Designing an antibody Fv against a DUF2218 protein

The binder covered a mostly helical surface of a DUF2218 domain-containing protein from Rhodobacterales. This surface combined a hydrophobic patch, several basic side chains and a loop of glutamates and prolines.

Target sequence: MKKTGKAKMLVANPSQDDTSRTETKFRSVRAAGYLATMANHFSRKIEVTEVEGALHLQFICGLAVLRVSENTLHIRIEGPSKEEMQQTCQVVESHLLRFAFREEPEPPVWCDL

Starting design: VH: QVQLQESGPGLVKPSETLSLTCTVSGFSLDDDEVHWVRQAPGKGLEWLGVIDPDGFTDYNTPFTSRLTISVDTSKNQFSLKLSSVTAADTAVYYCAREDWDLLEHWGQGTLVTVSS VL: EIVLTQSPDFQSVTPKEKVTITCRASQSIYYFIHWYQQKPDQSPKLLIKHAKFLNSGIPSRFSGSGSGTDFTLTINSLEAEDAATYYCQQNLRRRYTFGQGTKLEIK

All structures and binding effects here were computed, and none was measured in an experiment. Numbering runs sequentially along each chain. Binder residues carry VH or VL, and unlabelled residues belong to the target. Each step edited the best design so far, called the incumbent.

1. VH p.Pro53Glu likely made the binder neither tighter nor looser than the incumbent. Proline had rested against Arg44. Glutamate kept that contact and added a salt bridge to it, plus a hydrogen bond to His41. The cost of stripping water from these groups may have offset the gain, and the starting design stayed.

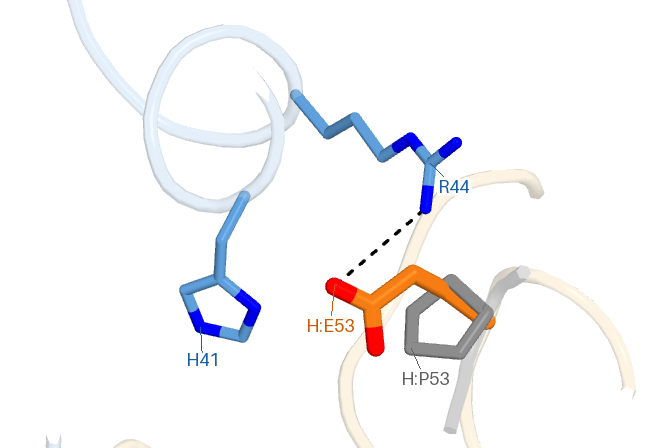
VH p.Pro53Glu is shown with His41 and Arg44, the old side chain in gray, the new in orange and target residues in blue. Each close-up shows one of several predicted models, with close polar atoms joined by dashes; the text follows the consensus of the predictions, so the two can differ.

2. Introducing VL p.His50Trp was predicted to lower binding sharply. Histidine had hydrogen-bonded to Gln90, whereas tryptophan lay against Gln90 and Ser94 without that bond. Other contacts rearranged, and VL Tyr96 lost its hydrogen bond to Arg98. The larger ring probably fitted poorly against this helix, and it was discarded.

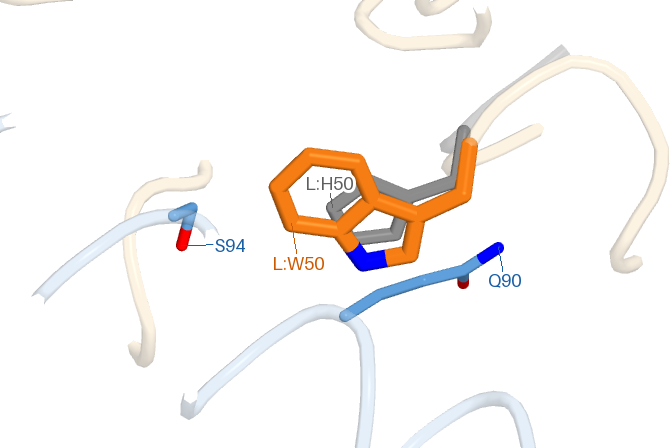
VL p.His50Trp is shown with Gln90 and Ser94.

3. Swapping in VL p.Tyr30Pro was expected to leave a weaker binder. Both residues touched Pro107, so the contacts did not explain the loss, though proline may have constrained the CDR-L1 backbone. Tyrosine stayed.

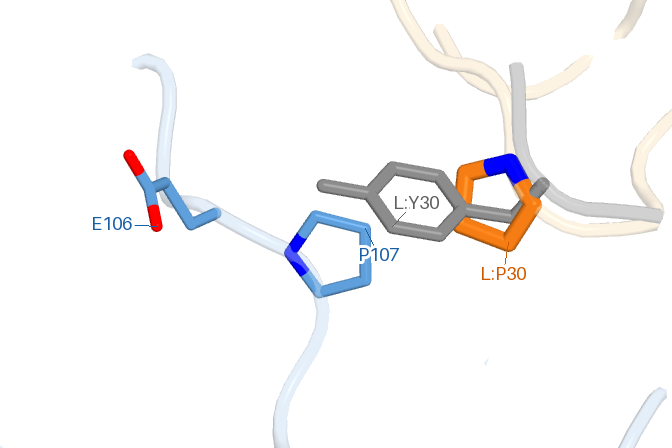
VL p.Tyr30Pro is shown with Glu106 and Pro107.

4. In predicted binding, VH p.Pro53Trp/VL p.Arg94Ala made the binder far inferior to the incumbent. The proline had contacted Arg44, and the arginine Arg98 and Phe101. The edited Fv could not be placed reliably on the target, leaving no new contacts to interpret. Neither edit could be blamed alone, and both were dropped.

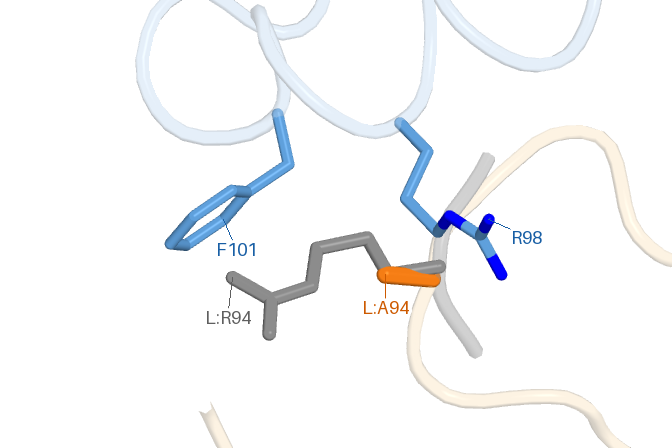
VL p.Arg94Ala is shown with Arg98 and Phe101.

5. VL p.Arg94Leu likely made the binder looser than the incumbent. Arginine had lain along Arg98 and Phe101, despite the like charge of nearby Arg102. Leucine removed that repulsion but only grazed Arg98 and lost Phe101. Its shorter reach may have mattered, and it was rejected.

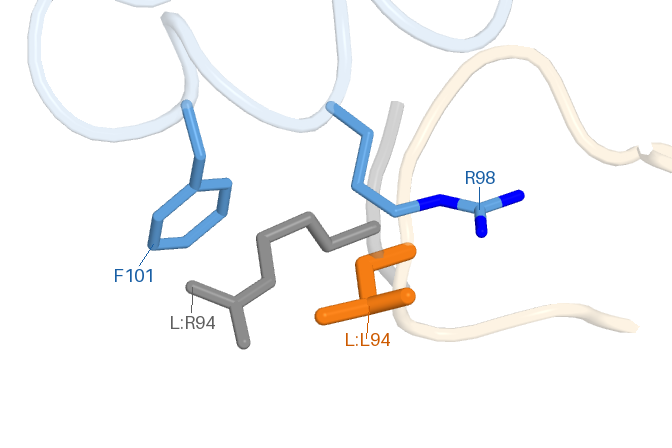
VL p.Arg94Leu is shown with Arg98 and Phe101.

6. Introducing VL p.Leu92Asp lowered modelled binding greatly. Leucine had sat against Pro107, while aspartate found no lasting partner. A short, charged side chain was probably a poor match for the nonpolar proline ring in an acidic loop. Leucine was retained.

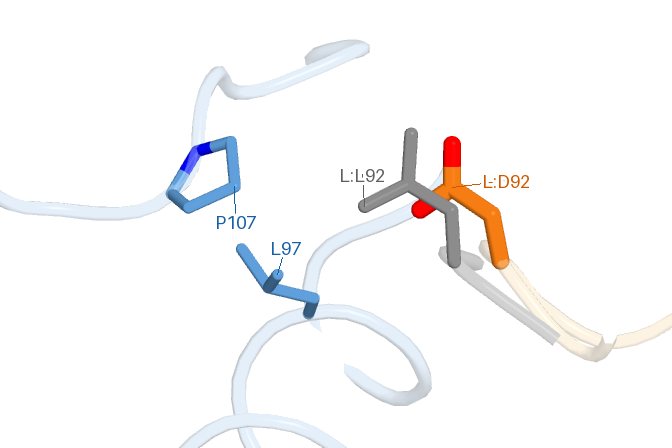
VL p.Leu92Asp is shown with Leu97 and Pro107.

7. Swapping in VH p.Glu98Tyr was predicted to weaken the binder. Glutamate had formed a salt bridge with the target's Arg98. Tyrosine touched and hydrogen-bonded to the same arginine, but these neutral contacts apparently could not replace the charge pairing. The incumbent stood.

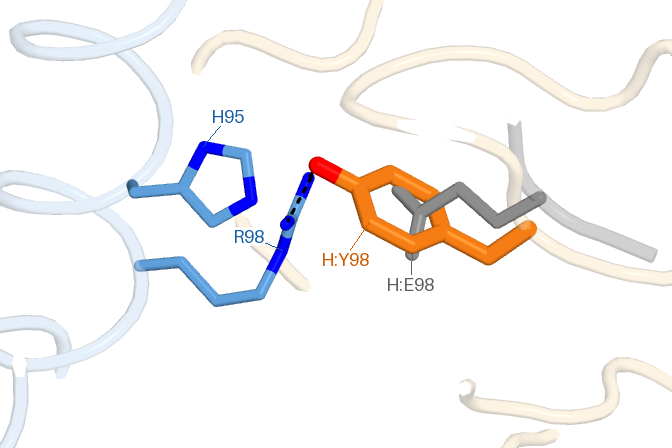
VH p.Glu98Tyr is shown with His95 and Arg98.

8. In computed binding, VH p.Glu33Gln/VH p.Trp100Glu left the binder well below the incumbent, a large loss. Glutamine gave up a salt bridge and merely brushed Arg98. Tryptophan had nestled among Phe42, Lys45, Ile46, Phe59 and Val91, whereas its replacement made a salt bridge to Lys45 and a hydrogen bond to His95. Vacating the hydrophobic patch was a plausible cause, although the edits were not tested separately. Neither was kept.

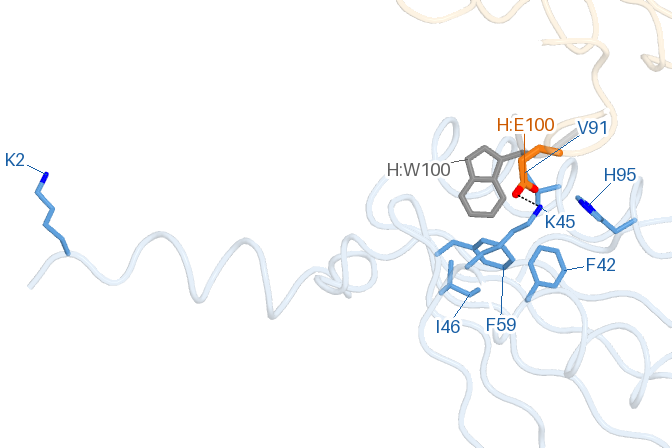
VH p.Trp100Glu is shown with Lys2, Phe42, Lys45, Ile46, Phe59, Val91 and His95.

9. VL p.His50Gln was predicted to make the binder looser than the incumbent. Glutamine still touched Gln90, but the hydrogen bond now went to its backbone. VH gained contacts while VL lost some with Glu93, Arg98 and Glu104. Together with step 2, this suggested that histidine's compact ring seated VL better, and it stayed.

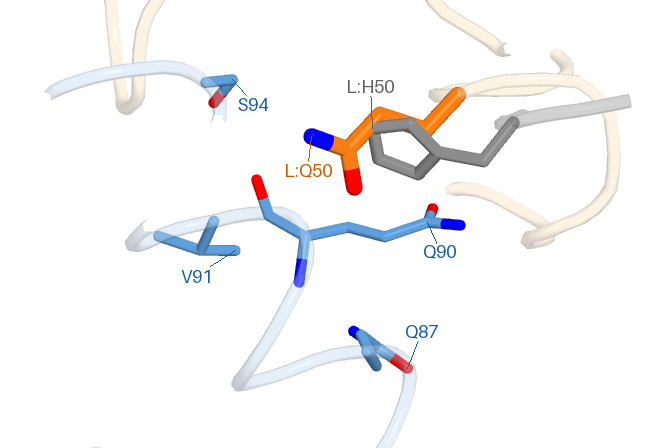
VL p.His50Gln is shown with Gln87, Gln90, Val91 and Ser94.

10. Introducing VL p.Arg94Phe was expected to lower binding steeply. Like arginine, phenylalanine contacted Arg98 and Phe101, so the contacts did not account for the drop. Reach alone seemed insufficient, and arginine's flexibility or polar tip may also have counted. The edit was discarded.

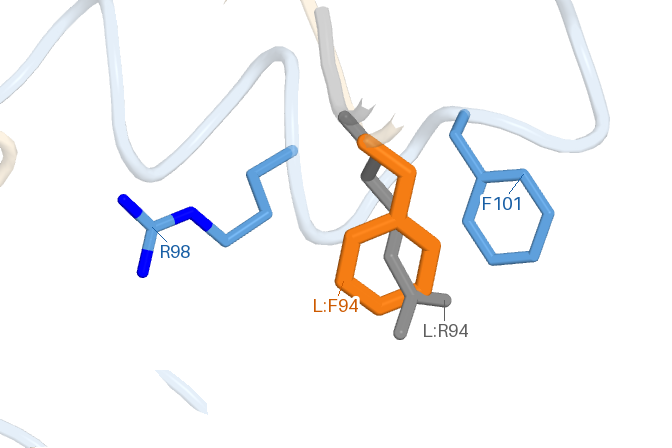
VL p.Arg94Phe is shown with Arg98 and Phe101.

11. Swapping in VH p.Glu33Lys left a weaker binder in the prediction. The salt bridge to Arg98 gave way to two positive charges close together. The binder shifted, and VH Asp101 left Ser94 and paired with Arg98. Repulsion probably drove the rearrangement, and lysine was rejected.

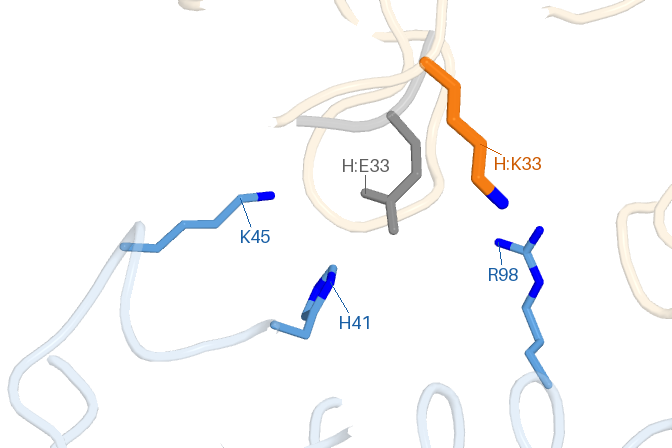
VH p.Glu33Lys is shown with His41, Lys45 and Arg98.

12. In predicted binding, VH p.Asp101Asn made the binder superior to the incumbent. Aspartate had touched and hydrogen-bonded to Ser94. Asparagine bonded to that residue's backbone and settled against His95 and Arg98. Elsewhere, VH Asp99 gained a salt bridge to Lys45 and VL Lys52 a hydrogen bond to Gln86, although VL His50 lost its bond to Gln90. A neutral amide may have been easier to bury against the helix, and the edit was carried forward.

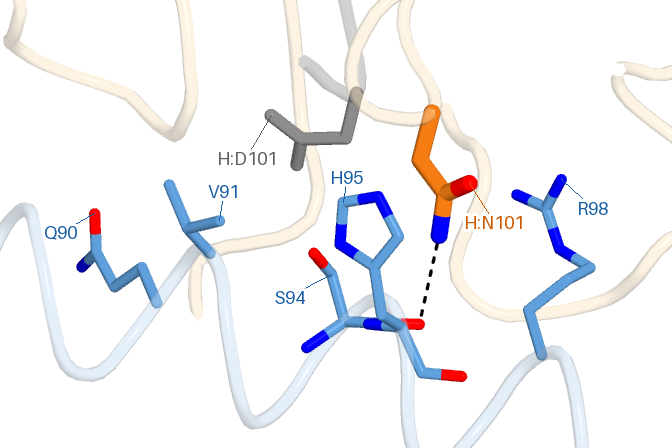
VH p.Asp101Asn is shown with Gln90, Val91, Ser94, His95 and Arg98.

13. VH p.Pro53Glu likely made the binder neither tighter nor looser than the new incumbent. This time neither proline nor glutamate held a stable contact with the target, consistent with a position that contributed little. Proline remained.

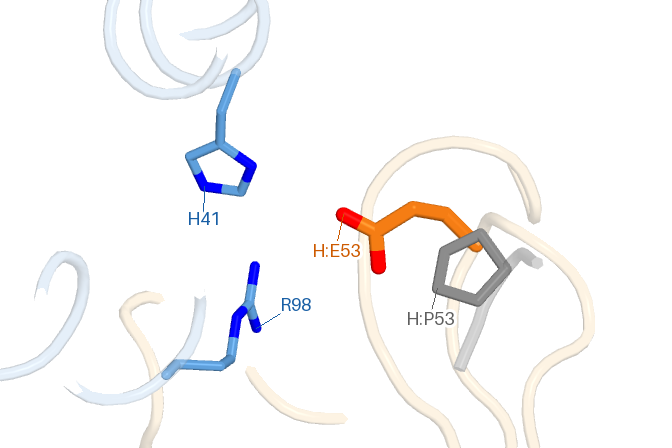
VH p.Pro53Glu is shown with His41 and Arg98.

14. Introducing VH p.Glu33Pro/VL p.Tyr31Lys was predicted to raise binding. Proline surrendered the salt bridge to Arg98 and scarcely reached it. Lysine only skimmed Gln90, where tyrosine had rested on Gln90 and Glu93 and hydrogen-bonded to the latter. Meanwhile, VH Asp52 took up a salt bridge with Arg98, and VL Phe32 regained contact with Glu93. The benefit may therefore have been indirect, and it could not be assigned to either edit. Both entered the incumbent.

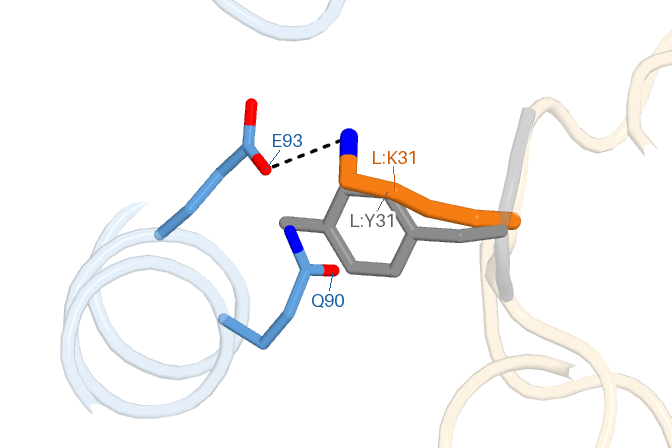
VL p.Tyr31Lys is shown with Gln90 and Glu93.

15. Swapping in VH p.Asp52Trp was expected to leave a much weaker binder. Tryptophan leaned on Arg98 and Phe101 but abolished the newly formed salt bridge. As in step 7, Arg98 seemed to prefer an acidic partner to an aromatic one. Aspartate stayed.

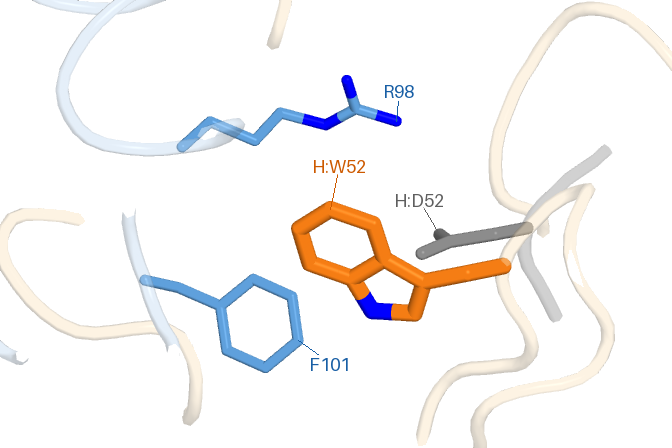
VH p.Asp52Trp is shown with Arg98 and Phe101.

16. In modelled binding, VL p.Phe32His made the binder superior to the incumbent. Phenylalanine had contacted Glu93, Ser94, Leu97 and Pro107. Histidine let go of Pro107, kept the others and added a hydrogen bond to Glu93. A ring able to donate a hydrogen bond probably suited this partly polar stretch of helix, and the edit was kept.

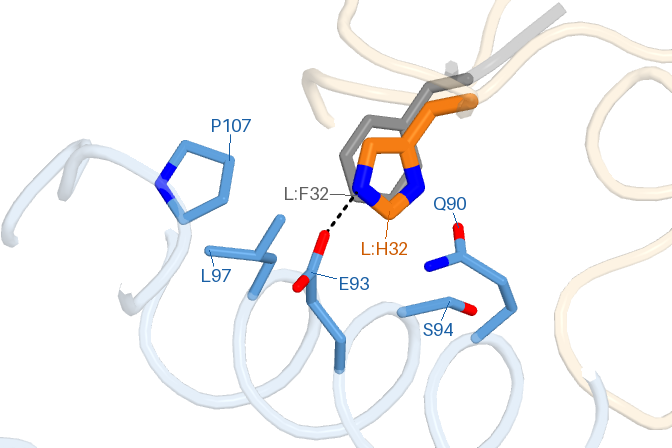
VL p.Phe32His is shown with Gln90, Glu93, Ser94, Leu97 and Pro107.

17. VH p.Glu98Asp/VL p.Lys52Thr likely left the binder about as tight as the incumbent. Aspartate preserved the salt bridge to Arg98, while threonine lost lysine's hydrogen bond to Gln86. VH Asp52 also lost its bridge to Arg98. The contacts did not explain why these losses cost so little, but the result hinted that tryptophan's bulk had contributed in step 15. Neither edit was adopted.

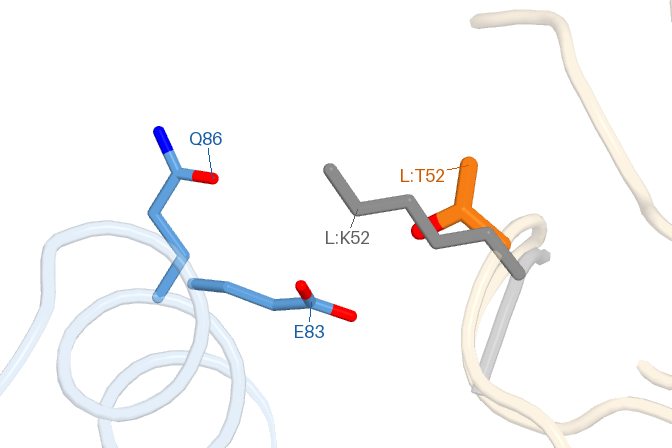
VL p.Lys52Thr is shown with Glu83 and Gln86.

The best design was the incumbent from step 16, carrying VH p.Glu33Pro/VH p.Asp101Asn/VL p.Tyr31Lys/VL p.Phe32His. It was predicted to bind far better than the start, and its interface was modelled with confidence.

Final design: VH: QVQLQESGPGLVKPSETLSLTCTVSGFSLDDDPVHWVRQAPGKGLEWLGVIDPDGFTDYNTPFTSRLTISVDTSKNQFSLKLSSVTAADTAVYYCAREDWNLLEHWGQGTLVTVSS VL: EIVLTQSPDFQSVTPKEKVTITCRASQSIYKHIHWYQQKPDQSPKLLIKHAKFLNSGIPSRFSGSGSGTDFTLTINSLEAEDAATYYCQQNLRRRYTFGQGTKLEIK

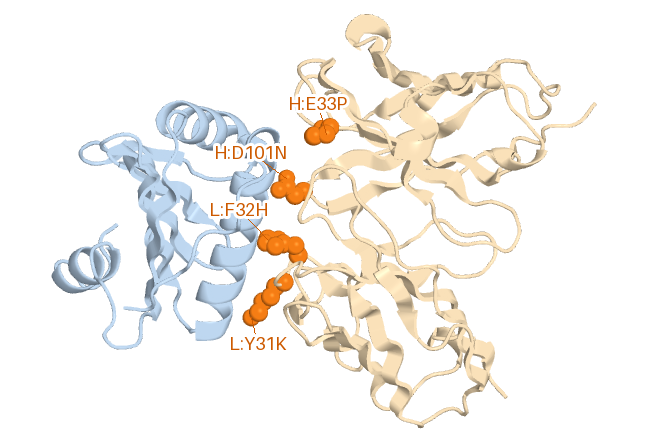
The final complex is shown with the target in pale blue, the binder in pale orange and side chains that differ from the start as orange spheres.

The predictions favored acidic partners for the target's basic residues: VH Asp52 and VH Glu98 for Arg98, VH Asp99 for Lys45, and VH Asp31 for Arg44, though the last two binder positions were never edited. Nonpolar surfaces were served by nonpolar side chains, with VL Leu92 on Pro107 and VH Trp100 in the patch around Phe42, although the tryptophan was only replaced alongside another edit. Along the helix from Gln90 to Arg98, the predictions preferred modestly sized polar side chains, namely VH Asn101, VL His32 and VL His50. They also favored keeping VL Tyr30 by Pro107, and VL Arg94 against Arg98 and Phe101 despite its charge. VH Pro33 and VL Lys31 were supported only as a pair.

The predictions disfavored aromatics in place of the acids facing Arg98, lysine at VH position 33, aspartate at VL position 92, proline at VL position 30, tryptophan or glutamine at VL position 50, and hydrophobic replacements for VL Arg94. An extra salt bridge alone, as at VH position 53, did not guarantee better predicted binding.